Student: The target is isoform 2 of sulfotransferase 1C3: MAKIEKNAPTMEKKPELFNIMEVDGVPTLILSKEWWEKVCNFQAKPDDLILATYPKSGTTWMHEILDMILNDGDVEKCKRAQTLDRHAFLELKFPHKEKPDLEFVLEMSSPQLIKTHLPSHLIPPSIWKENCKIVYVARNPKDCLVSYYHFHRMASFMPDPQNLEEFYEKFMSGKVVGGSWFDHVKGWWAAKDMHRILYLFYEDIKKNPKHEIHKVLEFLEKTWSGDVINKIVHHTSFDVMKDNPMANHTAVPAHIFNHSISKFMRKGMPGDWKNHFTVALNENFDKHYEKKMAGSTLNFCLEI

The starting binder is: DEMRRRREEVKFYVELFAYEEIDDDEDDFEVIREIVEEVDRVSDEDFDEAVPEIVRILRALARYLRRRRFRRLRR

Predicted complex (target, then binder):
Amino acid sequence: MAKIEKNAPTMEKKPELFNIMEVDGVPTLILSKEWWEKVCNFQAKPDDLILATYPKSGTTWMHEILDMILNDGDVEKCKRAQTLDRHAFLELKFPHKEKPDLEFVLEMSSPQLIKTHLPSHLIPPSIWKENCKIVYVARNPKDCLVSYYHFHRMASFMPDPQNLEEFYEKFMSGKVVGGSWFDHVKGWWAAKDMHRILYLFYEDIKKNPKHEIHKVLEFLEKTWSGDVINKIVHHTSFDVMKDNPMANHTAVPAHIFNHSISKFMRKGMPGDWKNHFTVALNENFDKHYEKKMAGSTLNFCLEI
Amino acid sequence: DEMRRRREEVKFYVELFAYEEIDDDEDDFEVIREIVEEVDRVSDEDFDEAVPEIVRILRALARYLRRRRFRRLRR
């Protein structure tokens, strides 16, 4: 948590890189109305592959799997850049330090992987018109809430969440970037009956990644040997680097690496929603969930 | 003023990394917060050399987090 001091420059405006603007009632992190028009006018190609998730739904794992598949299992191509810099993010634009990365996002040839956190009703129309394949990953809403709360506590470009109870109310009412988790997951669930959408659950991917990779390959109409599938599981699970980054980073400046990474490597308390929810909050969540999900065949395990 | 702007841009990049790459642990977000705060502690003289190192640290963290998650699943 950043410290607030009298006369500190913490009140200065951020660079105009992002704004939180409502689009059809959904808080969205975008540059401007002009940028949103460019997003809406995006012209998808039939081969474009869309990865859609609500924020904090574990997107990186599926992203790596899909990148491997699009590159025919070529591990070296999937190390070409940091994940953030490899593929287009439809509505979110990163600050650019080098022109080529930004231009590559806009000029990449098909097939390409495009990420989004948009709800289904805000997806650019060309994605539906070109009949693009979409992989959607949904995650347990309590885990999303806790992760998103801690992200808001850390990030300077998000509204201060105050405390968990106040953030809970914003999350449950959809007053967060991405809108209502309930509307998001239900909207995409309904859309899968009308469009080429593979609907996956983060918890299933964690439990049996090989099975979920098979589903993705069938969806993408690819036939690969078991050896290639095992290579994908290995690469997305066993990076060639060691588990202890402190032991492998002798060239990293000590004043940055040792202080921050040392805290990271100390394993005191793994975070999960059970460590943050009171009994009363949990019971309120379950009641609200039952109301919001009534009438849907979509079901998540709220117990772990 | 120019250094302040540059520091805010680097901090913003680190926060966007967390937006996309950090999903679970309060401790992981705390590490990111410490890195963000460390950007302000880097002297003006050292700043140009520190930025590539921060990016390298973020890449290592991303690889570590993906491997850590898979190890937890193997049980």

Tutor: All structures and binding effects here are model predictions, so experiments might show something different.

Student: The first trial pairs E8I with L73S. Binder Glu8 grazes target Pro15, and Leu73 rests against target Trp61 and Lys206. Would dropping this variant mean missing a better binder?

Tutor: No, drop it; predicted binding declines sharply, and no reliable pose emerges. Serine may be too small and polar to replace leucine beside Trp61, though E8I could also be responsible.

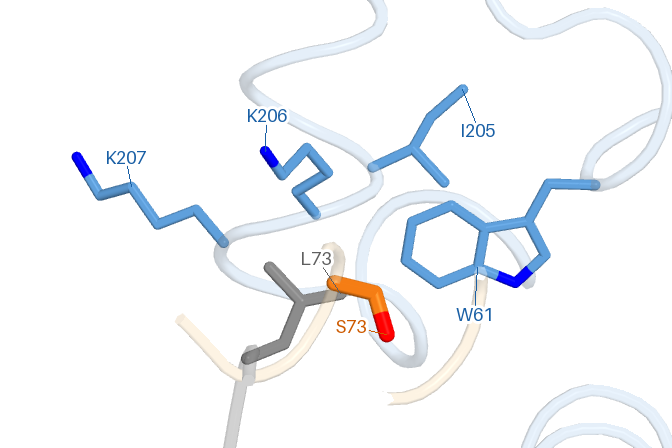
L73S overlaid on the baseline pose near target Trp61 and Lys206, with the old side chain gray, the new one orange and target residues blue. Throughout, dashed lines are the polar contacts of just the one model drawn; the discussion ignores those that don't recur across predictions.

Student: Next come F12D and L65P. Binder Phe12 contacts target Leu17, Phe18, Pro95 and Phe157, while Leu65 meets target Phe264. Does this outperform the baseline?

Tutor: No, predicted performance is on par, so the baseline stays. The pose shifts: Asp12 hydrogen-bonds to target His96, and Pro65 brushes target Val240. New polar contacts may offset the lost hydrophobic packing.

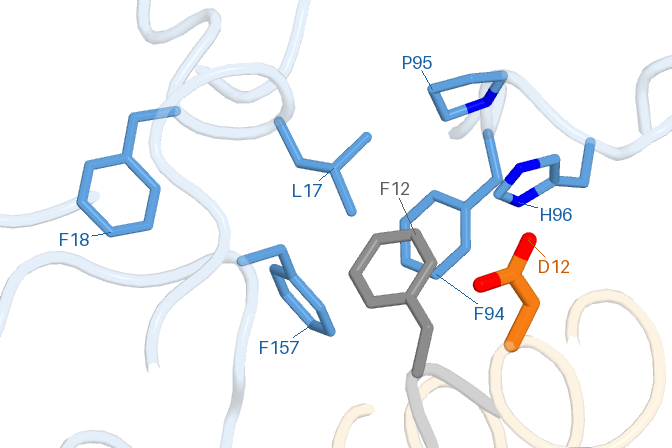
F12D with target Leu17, Phe18, Pro95, His96 and Phe157.

Student: How would you describe the impact of F12I with I22N? Binder Phe12 has those same hydrophobic neighbours, and Ile22's backbone hydrogen-bonds to target Lys56.

Tutor: Strongly negative in the prediction, with no dependable pose. Since position 12 tolerated aspartate in another pairing, I suspect Asn22 unsettles the binder's loop, but neither change is isolated.

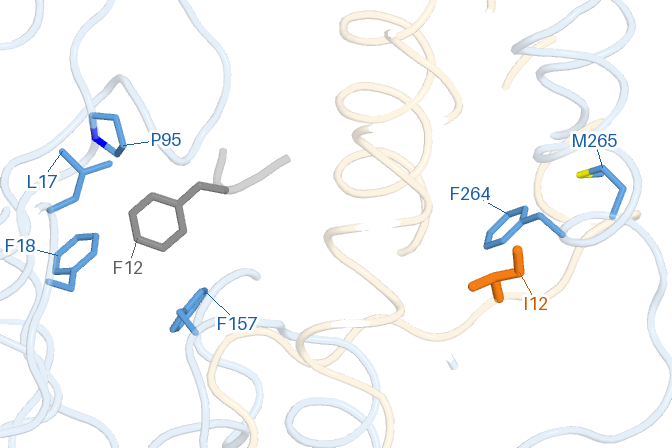
F12I overlaid on the baseline pose near target Leu17, Phe18, Pro95 and Phe157.

Student: What would you expect from F70W and R74Y? Binder Phe70 touches target Trp61, Pro209, Val233 and Ser237, and Arg74 touches target Phe238.

Tutor: Expect stronger binding, probably; this becomes the baseline. Trp70 contacts target Trp61, Ile65, Ile213, Ile232 and Thr236 and hydrogen-bonds to target Glu64, while Tyr74 lies against target Val233. Together, the aromatics seem to fill this largely hydrophobic patch better.

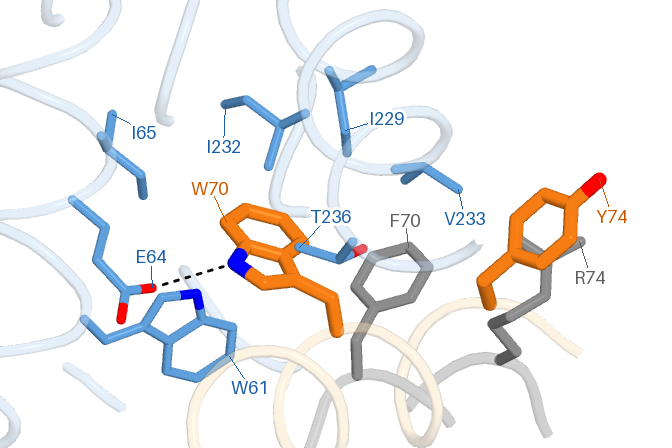
F70W and R74Y with target Trp61, Glu64, Ile65, Ile232, Val233 and Thr236.

Student: Would Y13E and R68A help the binder engage? Its Tyr13 leans on target Leu84, Phe94 and His96, while Arg68 only skims target Lys267.

Tutor: No, they should hinder engagement, so neither is kept. The pose moves, Glu13 retains only His96, and Ala68 meets target Pro270. Glutamate probably covers the greasy Leu84 and Phe94 less well than a ring, though R68A may contribute.

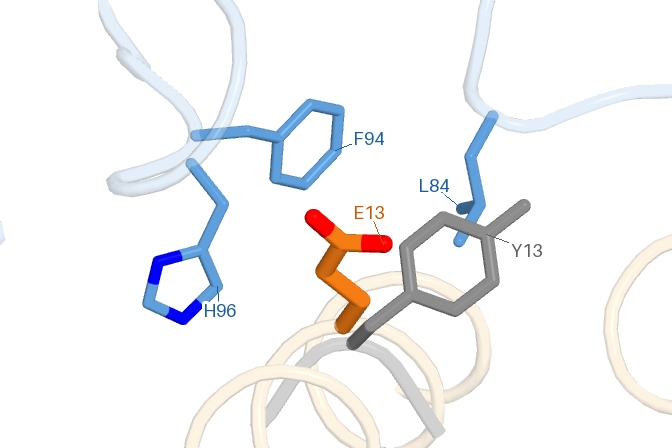
Y13E with target Leu84, Phe94 and His96.

Student: Consider I22K with F29L. Binder Ile22 makes that backbone bond to target Lys56, and Phe29 sits against target Lys56, Ser147, His150, Phe151 and Met154. Would I miss a better binder by skipping it?

Tutor: No, computed binding falls steeply, with no trustworthy pose. Lysine could place a positive charge near Lys56, and leucine may underfill the ring's space. Either could be enough.

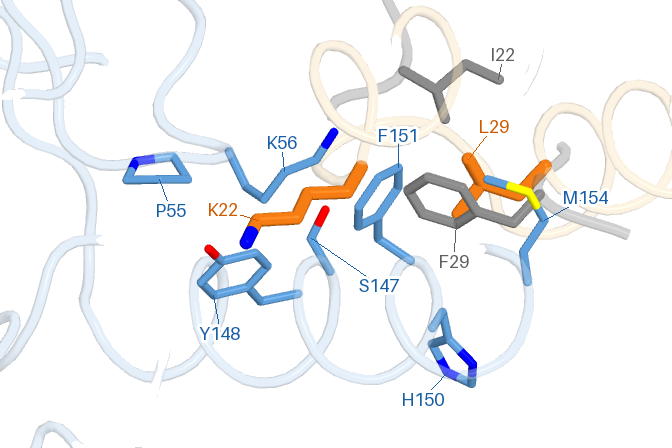
F29L and I22K overlaid on the baseline pose near target Lys56, His150, Phe151 and Met154.

Student: Binder Glu53 touches target Val252, and Arg67 touches target Thr236 and Val240. Is it correct that E53F with R67Q beats the baseline?

Tutor: No, they are predicted to be level, and the baseline stands. Phe53 adds target Pro245 and His249, while Gln67 hardly reaches Thr236. Gain and loss may cancel.

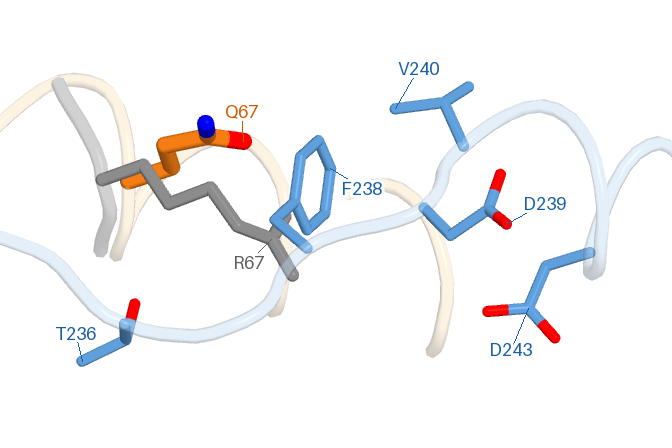
R67Q with target Thr236, Asp239, Val240 and Asp243.

Student: What is the impact of D25N and V55Y? Binder Asp25 lies against target Lys267 and Pro270, and Val55 has no lasting target contact.

Tutor: Positive, most likely, and both carry forward. Asn25 hydrogen-bonds to the backbone of target Met269, and Tyr55 reaches target His96. An amide can donate a hydrogen bond where a carboxylate cannot, and tyrosine extends farther than valine, so both may contribute.

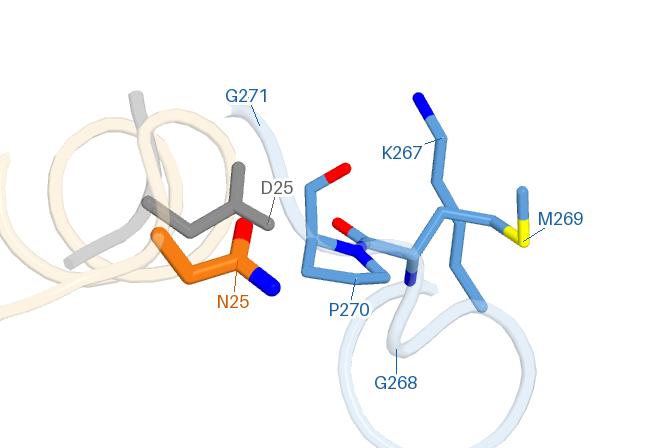
D25N with target Lys267, Met269 and Pro270.

Student: What should I expect from E21Q and D24N? Binder Glu21 rests on target Thr60, while Asp24 forms a salt bridge with target Arg139 and a hydrogen bond with target Tyr202.

Tutor: Expect much weaker binding; the prediction finds no convincing pose. Both changes remove a negative charge. Losing the Arg139 salt bridge is a plausible cause, but Glu21 may matter too.

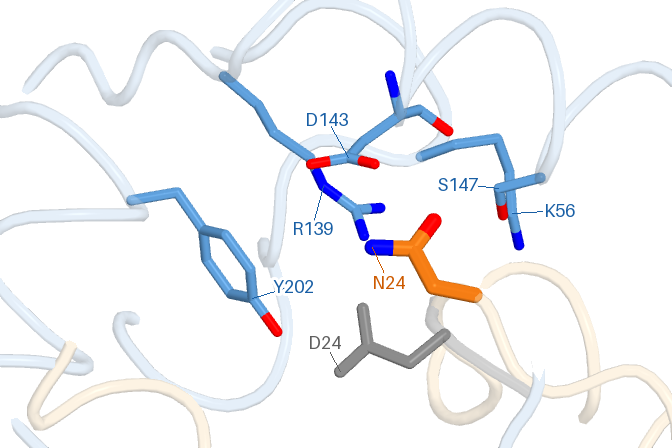
D24N overlaid on the baseline pose near target Lys56, Arg139 and Tyr202.

Student: Would V42I and R69F help? Binder Val42 makes no steady target contact, and Arg69 touches target Trp61 and forms a salt bridge with target Glu64.

Tutor: No, predicted engagement seems unaffected, so neither is adopted. Ile42 also lacks a steady partner. Phe69 keeps Trp61 but gives up the salt bridge, suggesting that this charge pair is replaceable.

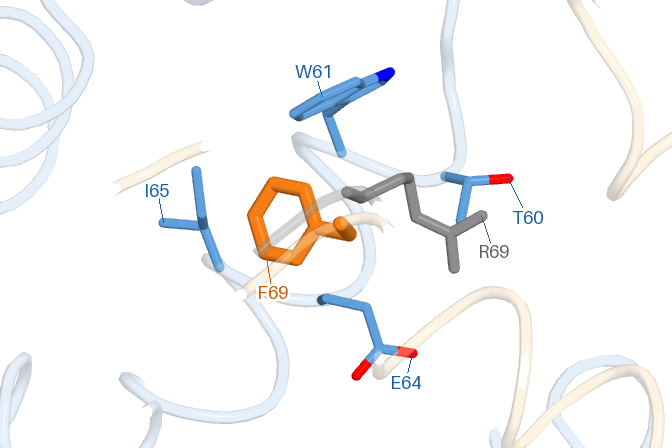
R69F with target Trp61, Glu64 and Ile65.

Student: Then N25K and F29Q. Binder Asn25 bonds to target Met269's backbone, and Phe29 nestles against target His150, Phe151 and Met154. Would discarding this variant cost me a better binder?

Tutor: No, predicted binding drops heavily, and no credible pose remains. Both variants lacking Phe29 fare this way, which suggests its ring matters. Each has a second change, however, and Lys25 may forfeit the Met269 bond.

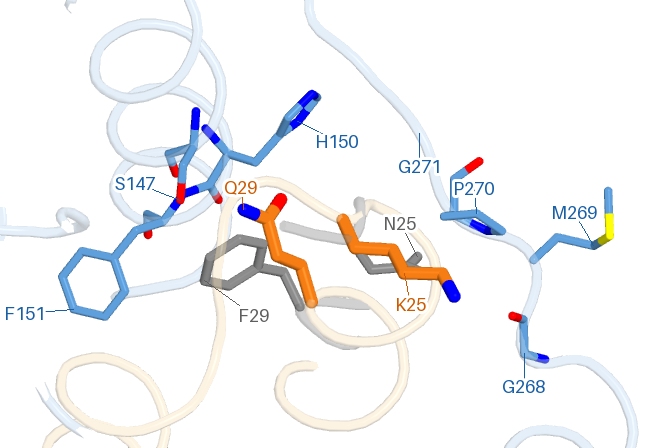
F29Q and N25K overlaid on the baseline pose near target His150, Phe151, Met269 and Pro270.

Student: Do R59D and Y64E outperform the baseline? Binder Arg59 contacts target Gln82, and Tyr64 contacts target Phe264 and Met265.

Tutor: Yes, in the prediction, making this the new baseline. Both new residues keep the same partners, so their own contacts don't explain it. The benefit may be indirect: binder Glu26 gains hydrogen bonds to target His150 and His276, and binder Arg68 gains one to Phe264's backbone.

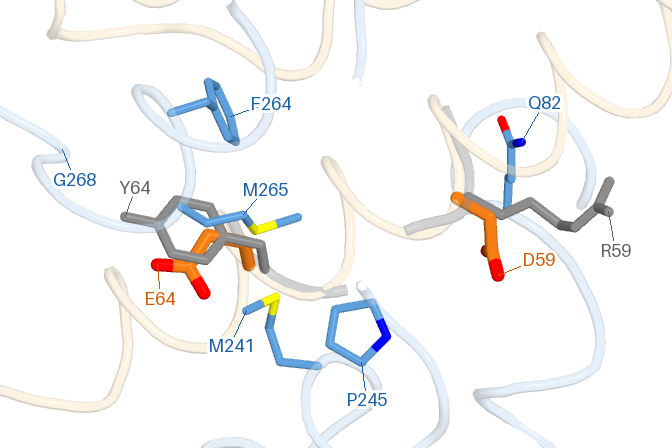
Y64E and R59D with target Gln82, Phe264 and Met265.

Student: How would you rate E15Y with I57E? Binder Glu15 touches target Ala155 and Phe157 and hydrogen-bonds to target Ser156's side chain and backbone. Binder Ile57 touches target Ile261.

Tutor: Negative, most likely, so the baseline holds. Tyr15 adds target Phe18 and Met154 but loses the backbone bond, and Glu57 brings a charge against target Phe257 and Ile261. Either could outweigh the added packing.

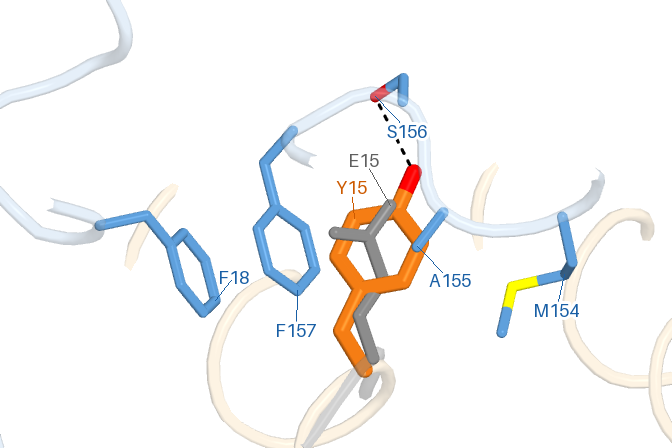
E15Y with target Phe18, Met154, Ala155, Ser156 and Phe157.

Student: What would you expect from F12L and N25D? Binder Phe12 still contacts target Leu17, Phe18, Pro95 and Phe157, and Asn25 holds target Met269's backbone and Pro270.

Tutor: Far weaker binding, probably. Leu12 loses Leu17, while Asp25 loses the Met269 bond and just grazes target Lys267. Both losses may count, although earlier designs tolerated Asp25 and one tolerated losing Phe12, so the contacts don't fully explain so large a drop.

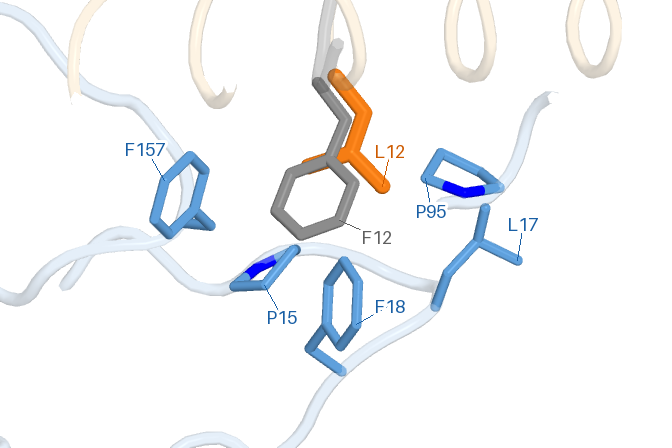
F12L with target Leu17, Phe18, Pro95 and Phe157.

Student: Which design is best overall?

Tutor: The one combining F70W, R74Y, D25N, V55Y, R59D and Y64E. It is predicted to bind far better than the start, with a confidently modelled interface: DEMRRRREEVKFYVELFAYEEIDDNEDDFEVIREIVEEVDRVSDEDFDEAVPEIYRILDALARELRRRRWRRLYR

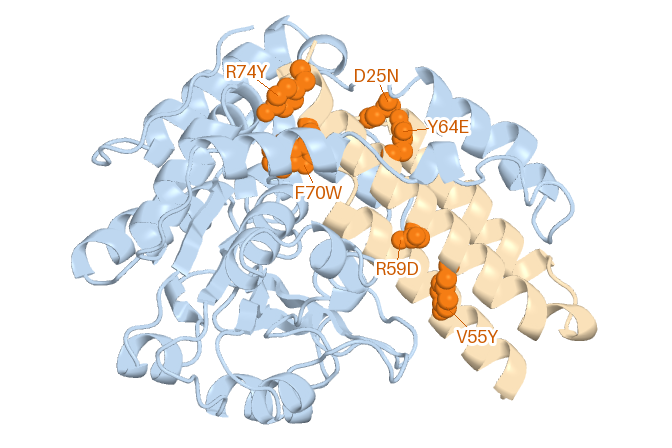
The whole final complex, with the target pale blue, the binder pale orange and side chains that differ from the start as orange spheres.

Student: So what does this target want from a binder?

Tutor: Paired changes leave individual credit uncertain, but the predictions favor aromatics on its hydrophobic patches: binder Tyr13 by target Leu84, Phe29 by target Phe151 and Met154, and Trp70 and Tyr74 around target Val233. Binder Phe12 packs well against target Phe18 and Phe157, though it isn't indispensable.

They also favor well-placed polar groups: binder Glu15 at target Ser156, Asp24 at target Arg139, and Asn25 at target Met269's backbone. Acids at binder positions 59 and 64 do well together. Binder Tyr19 and Glu20, never varied, reach target His117 and its neighbours throughout the final interface's core.

The predictions argue against replacing the binder's Ile22, shrinking Phe29, neutralizing Glu21 and Asp24 together, or putting acids at positions 13 and 57, beside hydrophobic target residues.